Mutating a minibinder against a DUF4219 domain

The binder covers a long loop of the DUF4219 domain-containing protein from Paxillus rubicundulus Ve08.2h10, a surface that mixes hydrophobic side chains with exposed backbone. All structures and binding effects here are computed, not measured.

Target: MGKYDHIPMLTGLENYHAWRTDMKYALGAEDLWCHVSTGTDPSDPLDFASIKPLPTVIVQPTEAETLAIRKWLVDDIKTKGFIHCFLSTPIRQIVPNDQATTVRAIWDIIGRHYRRKDLSTQFVIRKQLAALRMKDASNASRYVGEHLSL

Starting 68-residue binder: MSFESRYERLRREQLERAEENFREAAAKAKTLEEFEKIAQIFKDYLQDEEAYEEMYRRVLKAFRERMQ

Backbone model:
Amino acid sequence: MGKYDHIPMLTGLENYHAWRTDMKYALGAEDLWCHVSTGTDPSDPLDFASIKPLPTVIVQPTEAETLAIRKWLVDDIKTKGFIHCFLSTPIRQIVPNDQATTVRAIWDIIGRHYRRKDLSTQFVIRKQLAALRMKDASNASRYVGEHLSL
Amino acid sequence: MSFESRYERLRREQLERAEENFREAAAKAKTLEEFEKIAQIFKDYLQDEEAYEEMYRRVLKAFRERMQ
């Protein structure tokens, strides 16, 4: 935990992208990024999506399969615990806190939350810019029209 | 985005294998109670409630048609 003192608490959209980048590197250093990653970066040979093992015969798992499942669950819990340490109190309240929710699901919830907020901000800005352009175009057209018609 | 990620592919293949496994186990159930115990095992191993519910409906339908 001391070696990650530089990672900010996630407080909102203003630091989400920096937080996300720092979390990715921290989880990578702990060999836990695979619990969050979707395995889509071809430039990173360690970008590997780890999926919960299922037994070959699910109703009769072998001892080895049971141990592999336990290890995966423990690593998933470690990843959830790590991420949770860097969420501000308001953000912790919107994230599921039950045992069945995987860390990938939590990561996706956080990502959708800030993707939605970012799109809403861009929409408002674009709407304001479109309204200003409509006012500017109307004003310019009126000036030119009044000048030319006279 | 528009392409299936490695995770999405692995998960889809896992769900297909799980459904086949569920059908094979359910084929041995003689009562709805036995079927539900088997179904609970599959629910506990899956981590996708929506996919599980769709799988459950398909397998239950086949079970009921077999049992009359």

Each round mutates the current lead, initially the starting binder, and is compared with it.

Round 1. Ser5Asp changes a loop residue that grazes target Thr38 and Thr40, while Arg17Ser removes a helix 1 side chain resting on target Leu54. With both introduced, the predicted verdict is impairment. Asp5 packs against both threonines, but Ser17 has no steady contact and binder Asn6's starting counterpart, Arg6, loses its backbone hydrogen bond to target Thr38. These losses probably outweigh the gain.

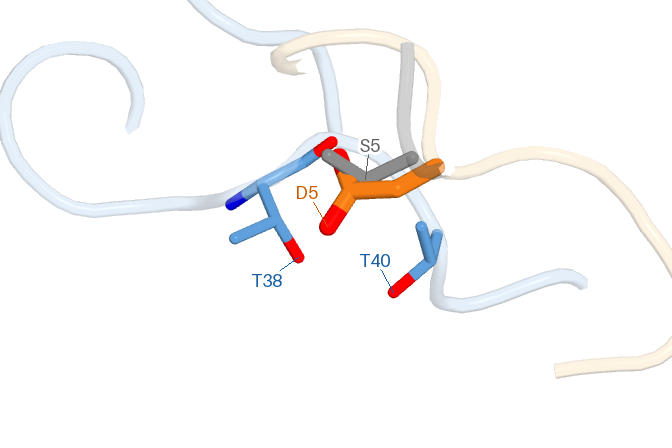
Ser5Asp near Thr38 and Thr40, with the old side chain gray, the new one orange and target residues blue. The close-ups each come from a single predicted structure, whose polar contacts are dashed; the description keeps to bonds found in a majority of the models.

Round 2. Arg6Phe alters a helix 1 residue that bonds backbone to backbone with target Thr38 and touches Gly39. Leu46Val alters a loop residue without steady contact. Once both are in, predicted affinity is lower. Phe6 keeps its contacts and adds target Phe48 and Ala49, while Val46 stays unengaged, so the contacts leave the decline unexplained.

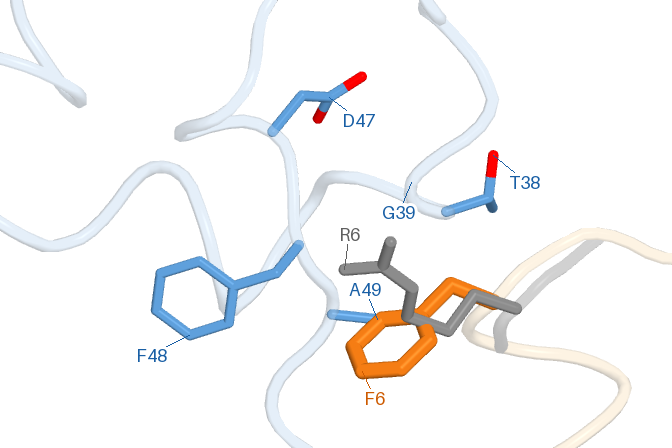
Arg6Phe beside target Thr38, Gly39, Phe48 and Ala49.

Round 3. Arg6Lys revisits that position, alongside Leu10Phe in helix 1, where leucine brushes target Ala49 and Ile51. Modelled binding worsens sharply, and no reliable pose emerges. Lysine preserves the charge, so crowding by Phe10 is plausible but unproven.

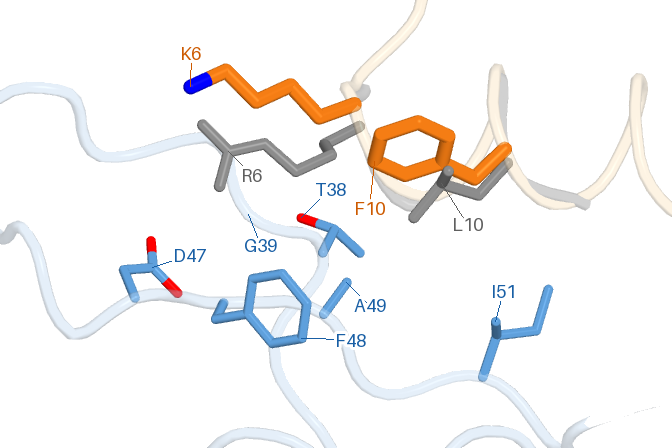
Arg6Lys and Leu10Phe, overlaid on the earlier pose, near target Thr38, Ala49 and Ile51.

Round 4. Arg6Asn, beside target Thr38 and Gly39, is paired with Leu46Phe at the unengaged loop position. The computed verdict is improvement, and this becomes the current lead. Asn6 keeps arginine's contacts, and Phe46 grazes target Leu54. Binder Leu10 and Ala18 now pack on target Ala49 and Leu54 respectively, though binder Tyr45 leaves target Ile58. Better seating of helix 1 may be the reason.

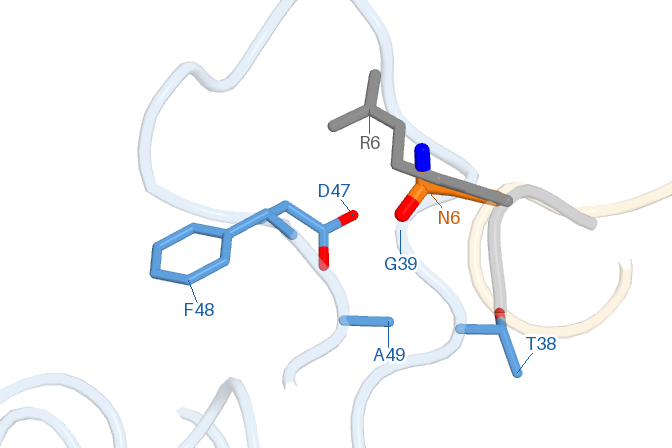
Arg6Asn beside target Thr38 and Gly39.

Round 5. Arg11Val shortens a helix 1 residue that skims target Ile51. Tyr45Asp replaces a helix 2 ring that lies along target Lys52 to Pro55, hydrogen bonding to that stretch's backbone. Predicted affinity is far lower, with no dependable placement. A small, charged aspartate probably cannot cover this largely nonpolar patch, though valine may also strain helix 1.

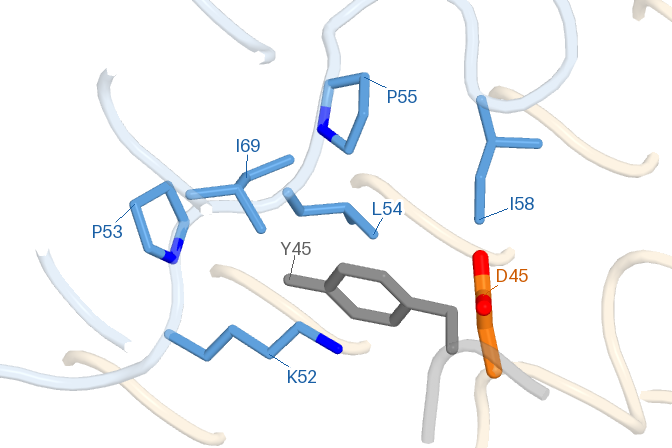
Tyr45Asp near target Lys52, Pro53, Leu54 and Pro55.

Round 6. Asn6Glu, beside target Thr38 and Gly39, comes with Tyr45Phe on the same Lys52 to Pro55 stretch. Modelled binding holds, and the lead stays. Glu6 adds contact with target Phe48 and a hydrogen bond to Ala49's backbone. Phe45 loses the bonds to the target's backbone but keeps the packing, suggesting that the ring matters more than the hydroxyl.

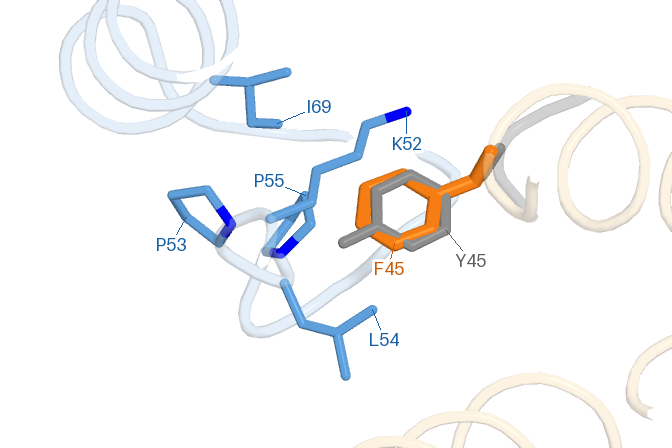
Tyr45Phe against target Lys52, Pro53, Leu54 and Pro55.

Round 7. Tyr45Phe returns with Phe42Leu, at a helix 2 position covering target Ile58 and Val59. The predicted verdict is essentially no change. Phe45 packs as before. Leu42 retains only target Ile58, but binder Ile38 picks up target Val59, possibly compensating.

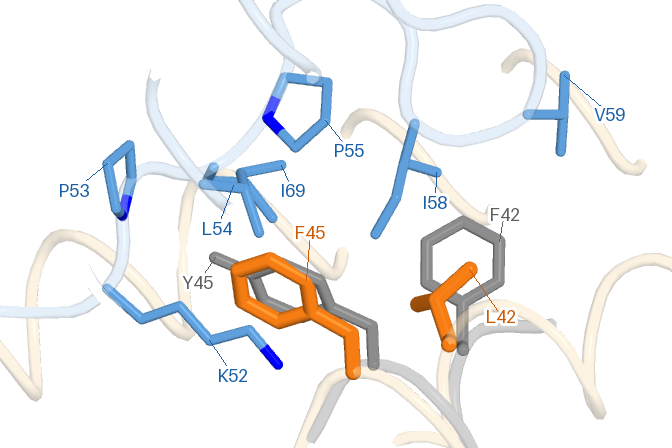
Tyr45Phe and Phe42Leu near target Leu54, Pro55, Ile58 and Val59.

Round 8. Ser5Thr changes the light contact with target Thr38 and Thr40. Gln14Trp changes a helix 1 residue that lies on target Ile51 and Leu54 and bonds to Lys52's backbone. Expected affinity is higher, making this the current lead. Thr5 packs on both threonines. Trp14 keeps glutamine's contacts, and its broad ring likely buries more hydrophobic surface while still donating a hydrogen bond. Binder Arg17 gains a bond to target Pro55's backbone, and binder Tyr45 shifts from target Lys52 toward Ile58.

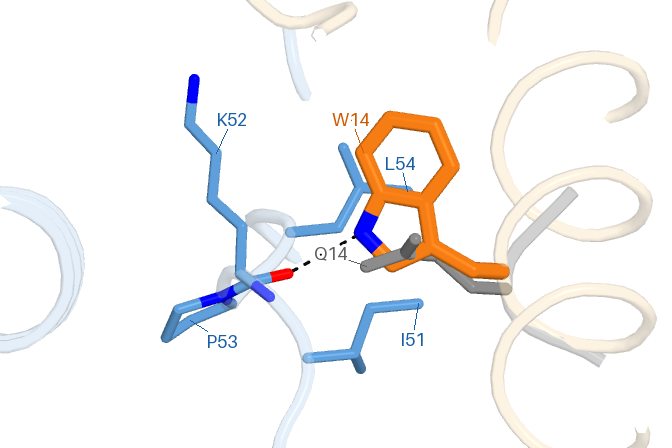
Gln14Trp against target Ile51, Lys52 and Leu54.

Round 9. Tyr7Phe alters a helix 1 residue that bonds through its backbone to target Thr38 and packs on Thr38, Ala49, Ile51 and Arg104. Arg17Pro replaces a hydrogen bond donor to the backbone of target Leu54 and Pro55. Computed binding worsens greatly, leaving the pose uncertain. Proline cannot make those bonds and probably disrupts the helix.

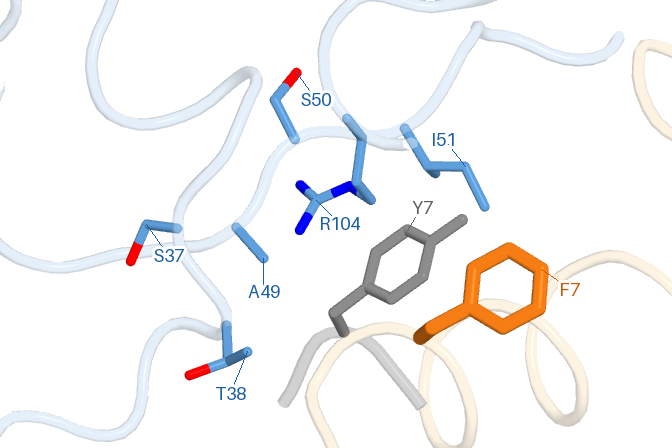
Tyr7Phe, overlaid on the earlier pose, near target Thr38, Ala49, Ile51 and Arg104.

Round 10. Tyr45Gln replaces the ring on target Leu54, Pro55 and Ile58, and Gln47Ser shortens a loop residue touching target Lys52, Trp72 and Thr102. The predicted verdict is severe impairment, without a trustworthy pose. Both mutations remove packing surface, which may unseat this end of helix 2.

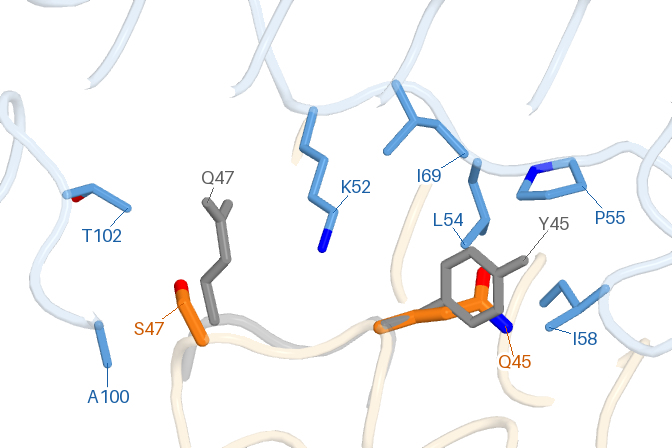
Tyr45Gln and Gln47Ser, overlaid on the earlier pose, near target Lys52, Leu54, Pro55 and Thr102.

Round 11. Asn21Val changes a helix 1 residue that bonds to the backbone of target Thr56 and Ile58, while Tyr45Ile changes the ring over target Leu54 and Pro55. Modelled affinity is much lower, and no convincing complex forms. Valine's side chain cannot hydrogen bond, and branched isoleucine may be a poor substitute for a flat ring.

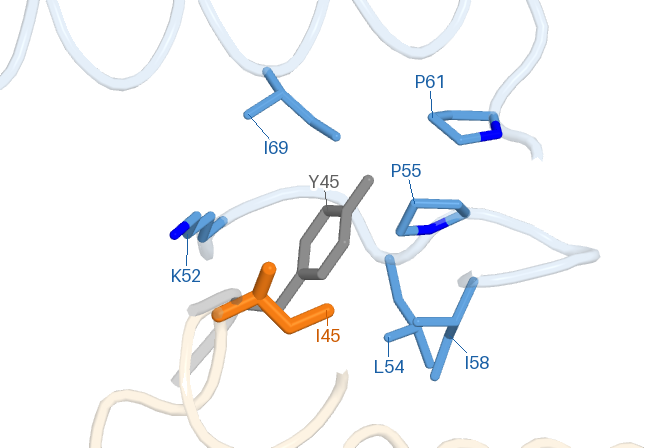
Tyr45Ile near target Leu54, Pro55 and Ile58.

Round 12. Phe42Thr, over target Ile58 and Val59, accompanies Gln47Glu, beside target Lys52, Trp72 and Thr102. Predicted binding holds, so neither is kept. Thr42 retains target Ile58, and binder Ile38 again covers Val59. Glu47 forms a salt bridge with target Lys52 but leaves Trp72. Binder Arg17 and Asn21 lose bonds to target Pro55 and Ile58 respectively, perhaps cancelling any gain.

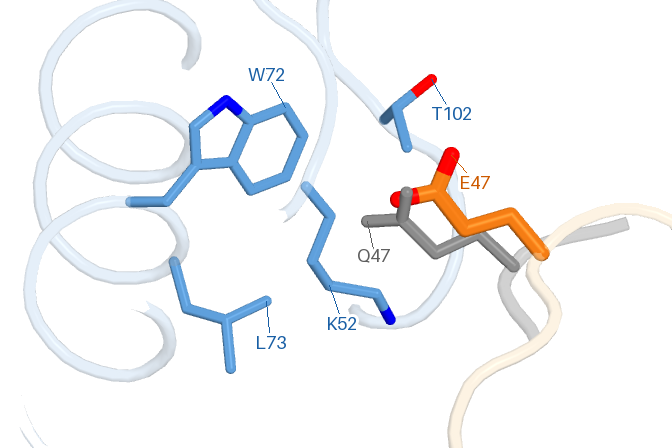
Gln47Glu near target Lys52, Trp72 and Thr102.

Round 13. Ala18Leu enlarges a helix 1 residue that just reaches target Leu54 and Ile58, and Asn21Leu replaces the amide bonded to target Thr56 and Ile58. The computed verdict is heavy impairment, with no settled pose. Crowding may compound the loss of hydrogen bonding.

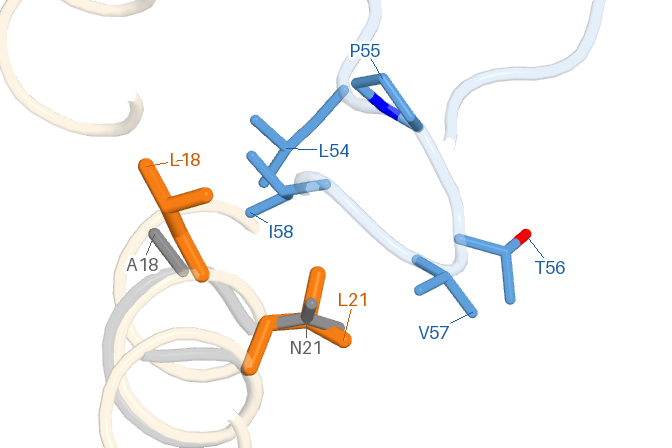
Asn21Leu and Ala18Leu, overlaid on the earlier pose, near target Leu54, Thr56 and Ile58.

Round 14. Ala18Arg, near target Leu54 and Ile58, joins Ala25Lys, where helix 1 brushes target Val59. Predicted affinity is far lower, and the binder cannot be placed reliably. Long, charged side chains probably fit poorly against these hydrophobic residues.

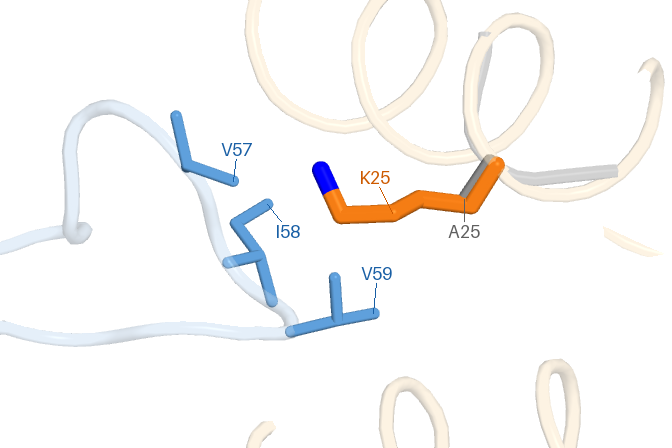
Ala25Lys, overlaid on the earlier pose, near target Val57, Ile58 and Val59.

Round 15. Ala18Thr, again near target Leu54 and Ile58, comes with Phe42His, over target Ile58 and Val59. Modelled binding holds, and the lead is unchanged. Both new residues pack on target Ile58, though His42 misses Val59 and binder Gln47 leaves target Lys52 and Trp72. Position 18 apparently has room for modest growth.

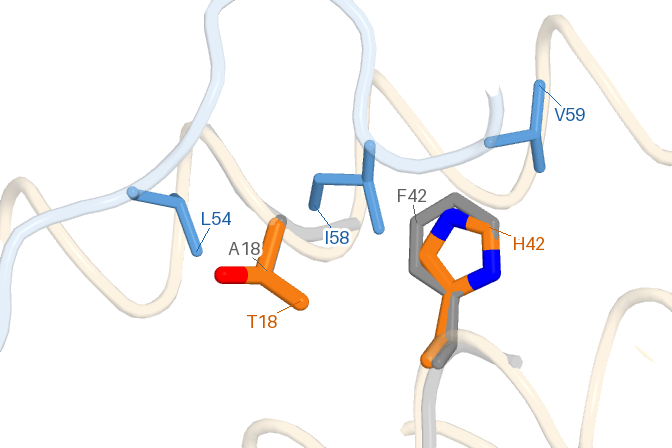
Phe42His and Ala18Thr near target Leu54, Ile58 and Val59.

Round 16. Tyr7Phe, amid target Thr38, Ala49, Ile51 and Arg104, is combined with Ala25Leu at the edge of target Val59. The predicted verdict is impairment. Phe7 loses target Ile51, and Leu25 still only grazes Val59. Binder Asn21 loses its bond to target Ile58 and binder Ile41 leaves Val59, hinting that leucine nudges the loop away.

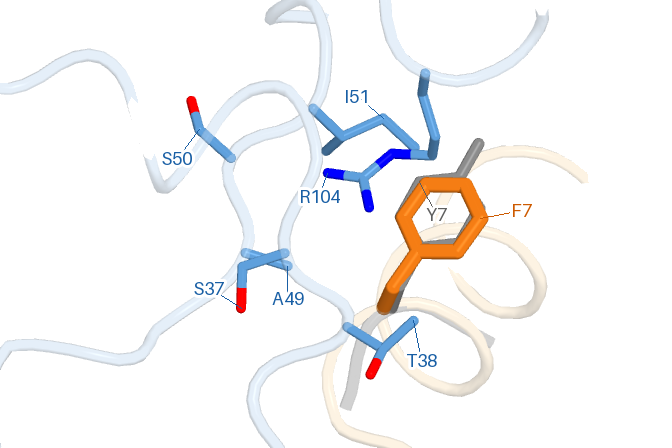
Tyr7Phe near target Thr38, Ala49, Ile51 and Arg104.

Round 17. Asn21Leu, at the bonds to target Thr56 and Ile58, is paired with Tyr45His, over target Leu54, Pro55 and Ile58. Expected affinity is lower. Leu21 trades its bonds for packing on target Leu54, which His45 no longer touches, and binder Arg17 loses its bonds to the target's backbone. The lost hydrogen bonding is a likely cause.

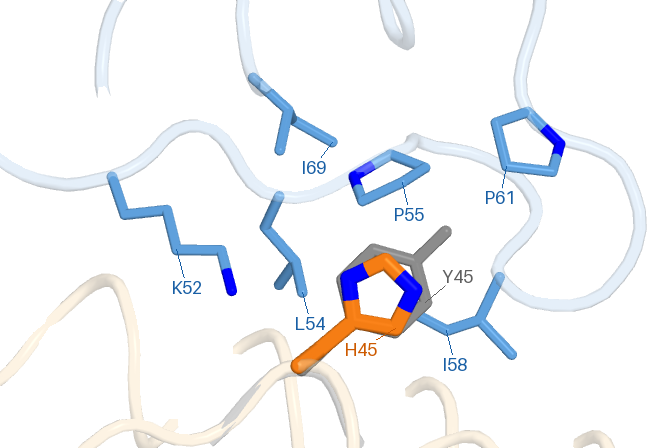
Tyr45His near target Leu54, Pro55 and Ile58.

Round 18. Tyr45His, over that same patch, now comes with Gln47Met, beside target Lys52, Trp72 and Thr102. Predicted binding improves, giving a new lead. His45 preserves tyrosine's contacts, including the bond from its own backbone to target Lys52. Met47 exchanges target Trp72 for Ile51, which plausibly suits its flexible, nonpolar chain. Histidine's presence here also points to Asn21Leu as the liability in round 17.

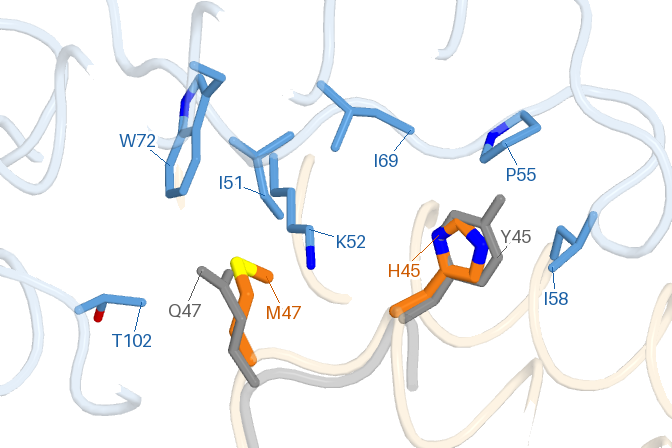
Tyr45His and Gln47Met near target Ile51, Lys52, Pro55, Ile58 and Thr102.

The round 18 design is the best overall, carrying Ser5Thr, Arg6Asn, Gln14Trp, Tyr45His, Leu46Phe and Gln47Met. It is predicted to bind far better than the start, with a confidently modelled interface.

Final binder: MSFETNYERLRREWLERAEENFREAAAKAKTLEEFEKIAQIFKDHFMDEEAYEEMYRRVLKAFRERMQ

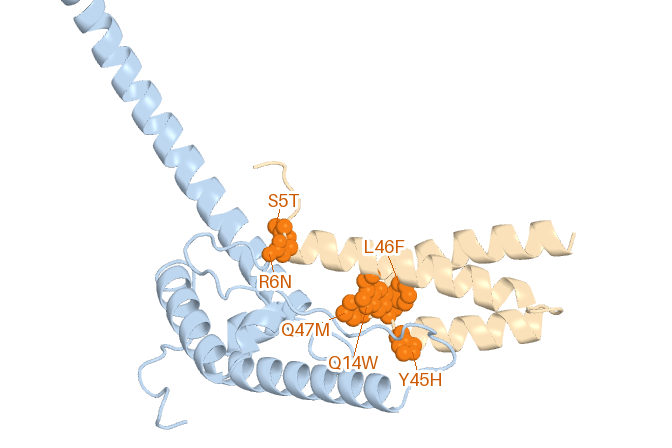
The final complex, with the target pale blue, the binder pale orange and side chains that differ from the start as orange spheres.

The predictions favor a binder that covers the target loop's hydrophobic residues while hydrogen bonding to its backbone, although paired mutations leave individual contributions uncertain. On helix 1, they favor backbone pairing of positions 6 and 7 with target Thr38, tyrosine at 7, tryptophan at 14 over target Ile51 and Leu54, and hydrogen bond donors at 17 and 21. Binder position 45 appears to need a flat ring, whether tyrosine, phenylalanine or histidine, over target Leu54 and Pro55. A long side chain such as methionine suits 47, while 42 tolerates variety. The predictions argue against proline within helix 1, bulky or charged residues at 18 and 25, nonpolar replacements for Asn21, and loss of the ring at 45.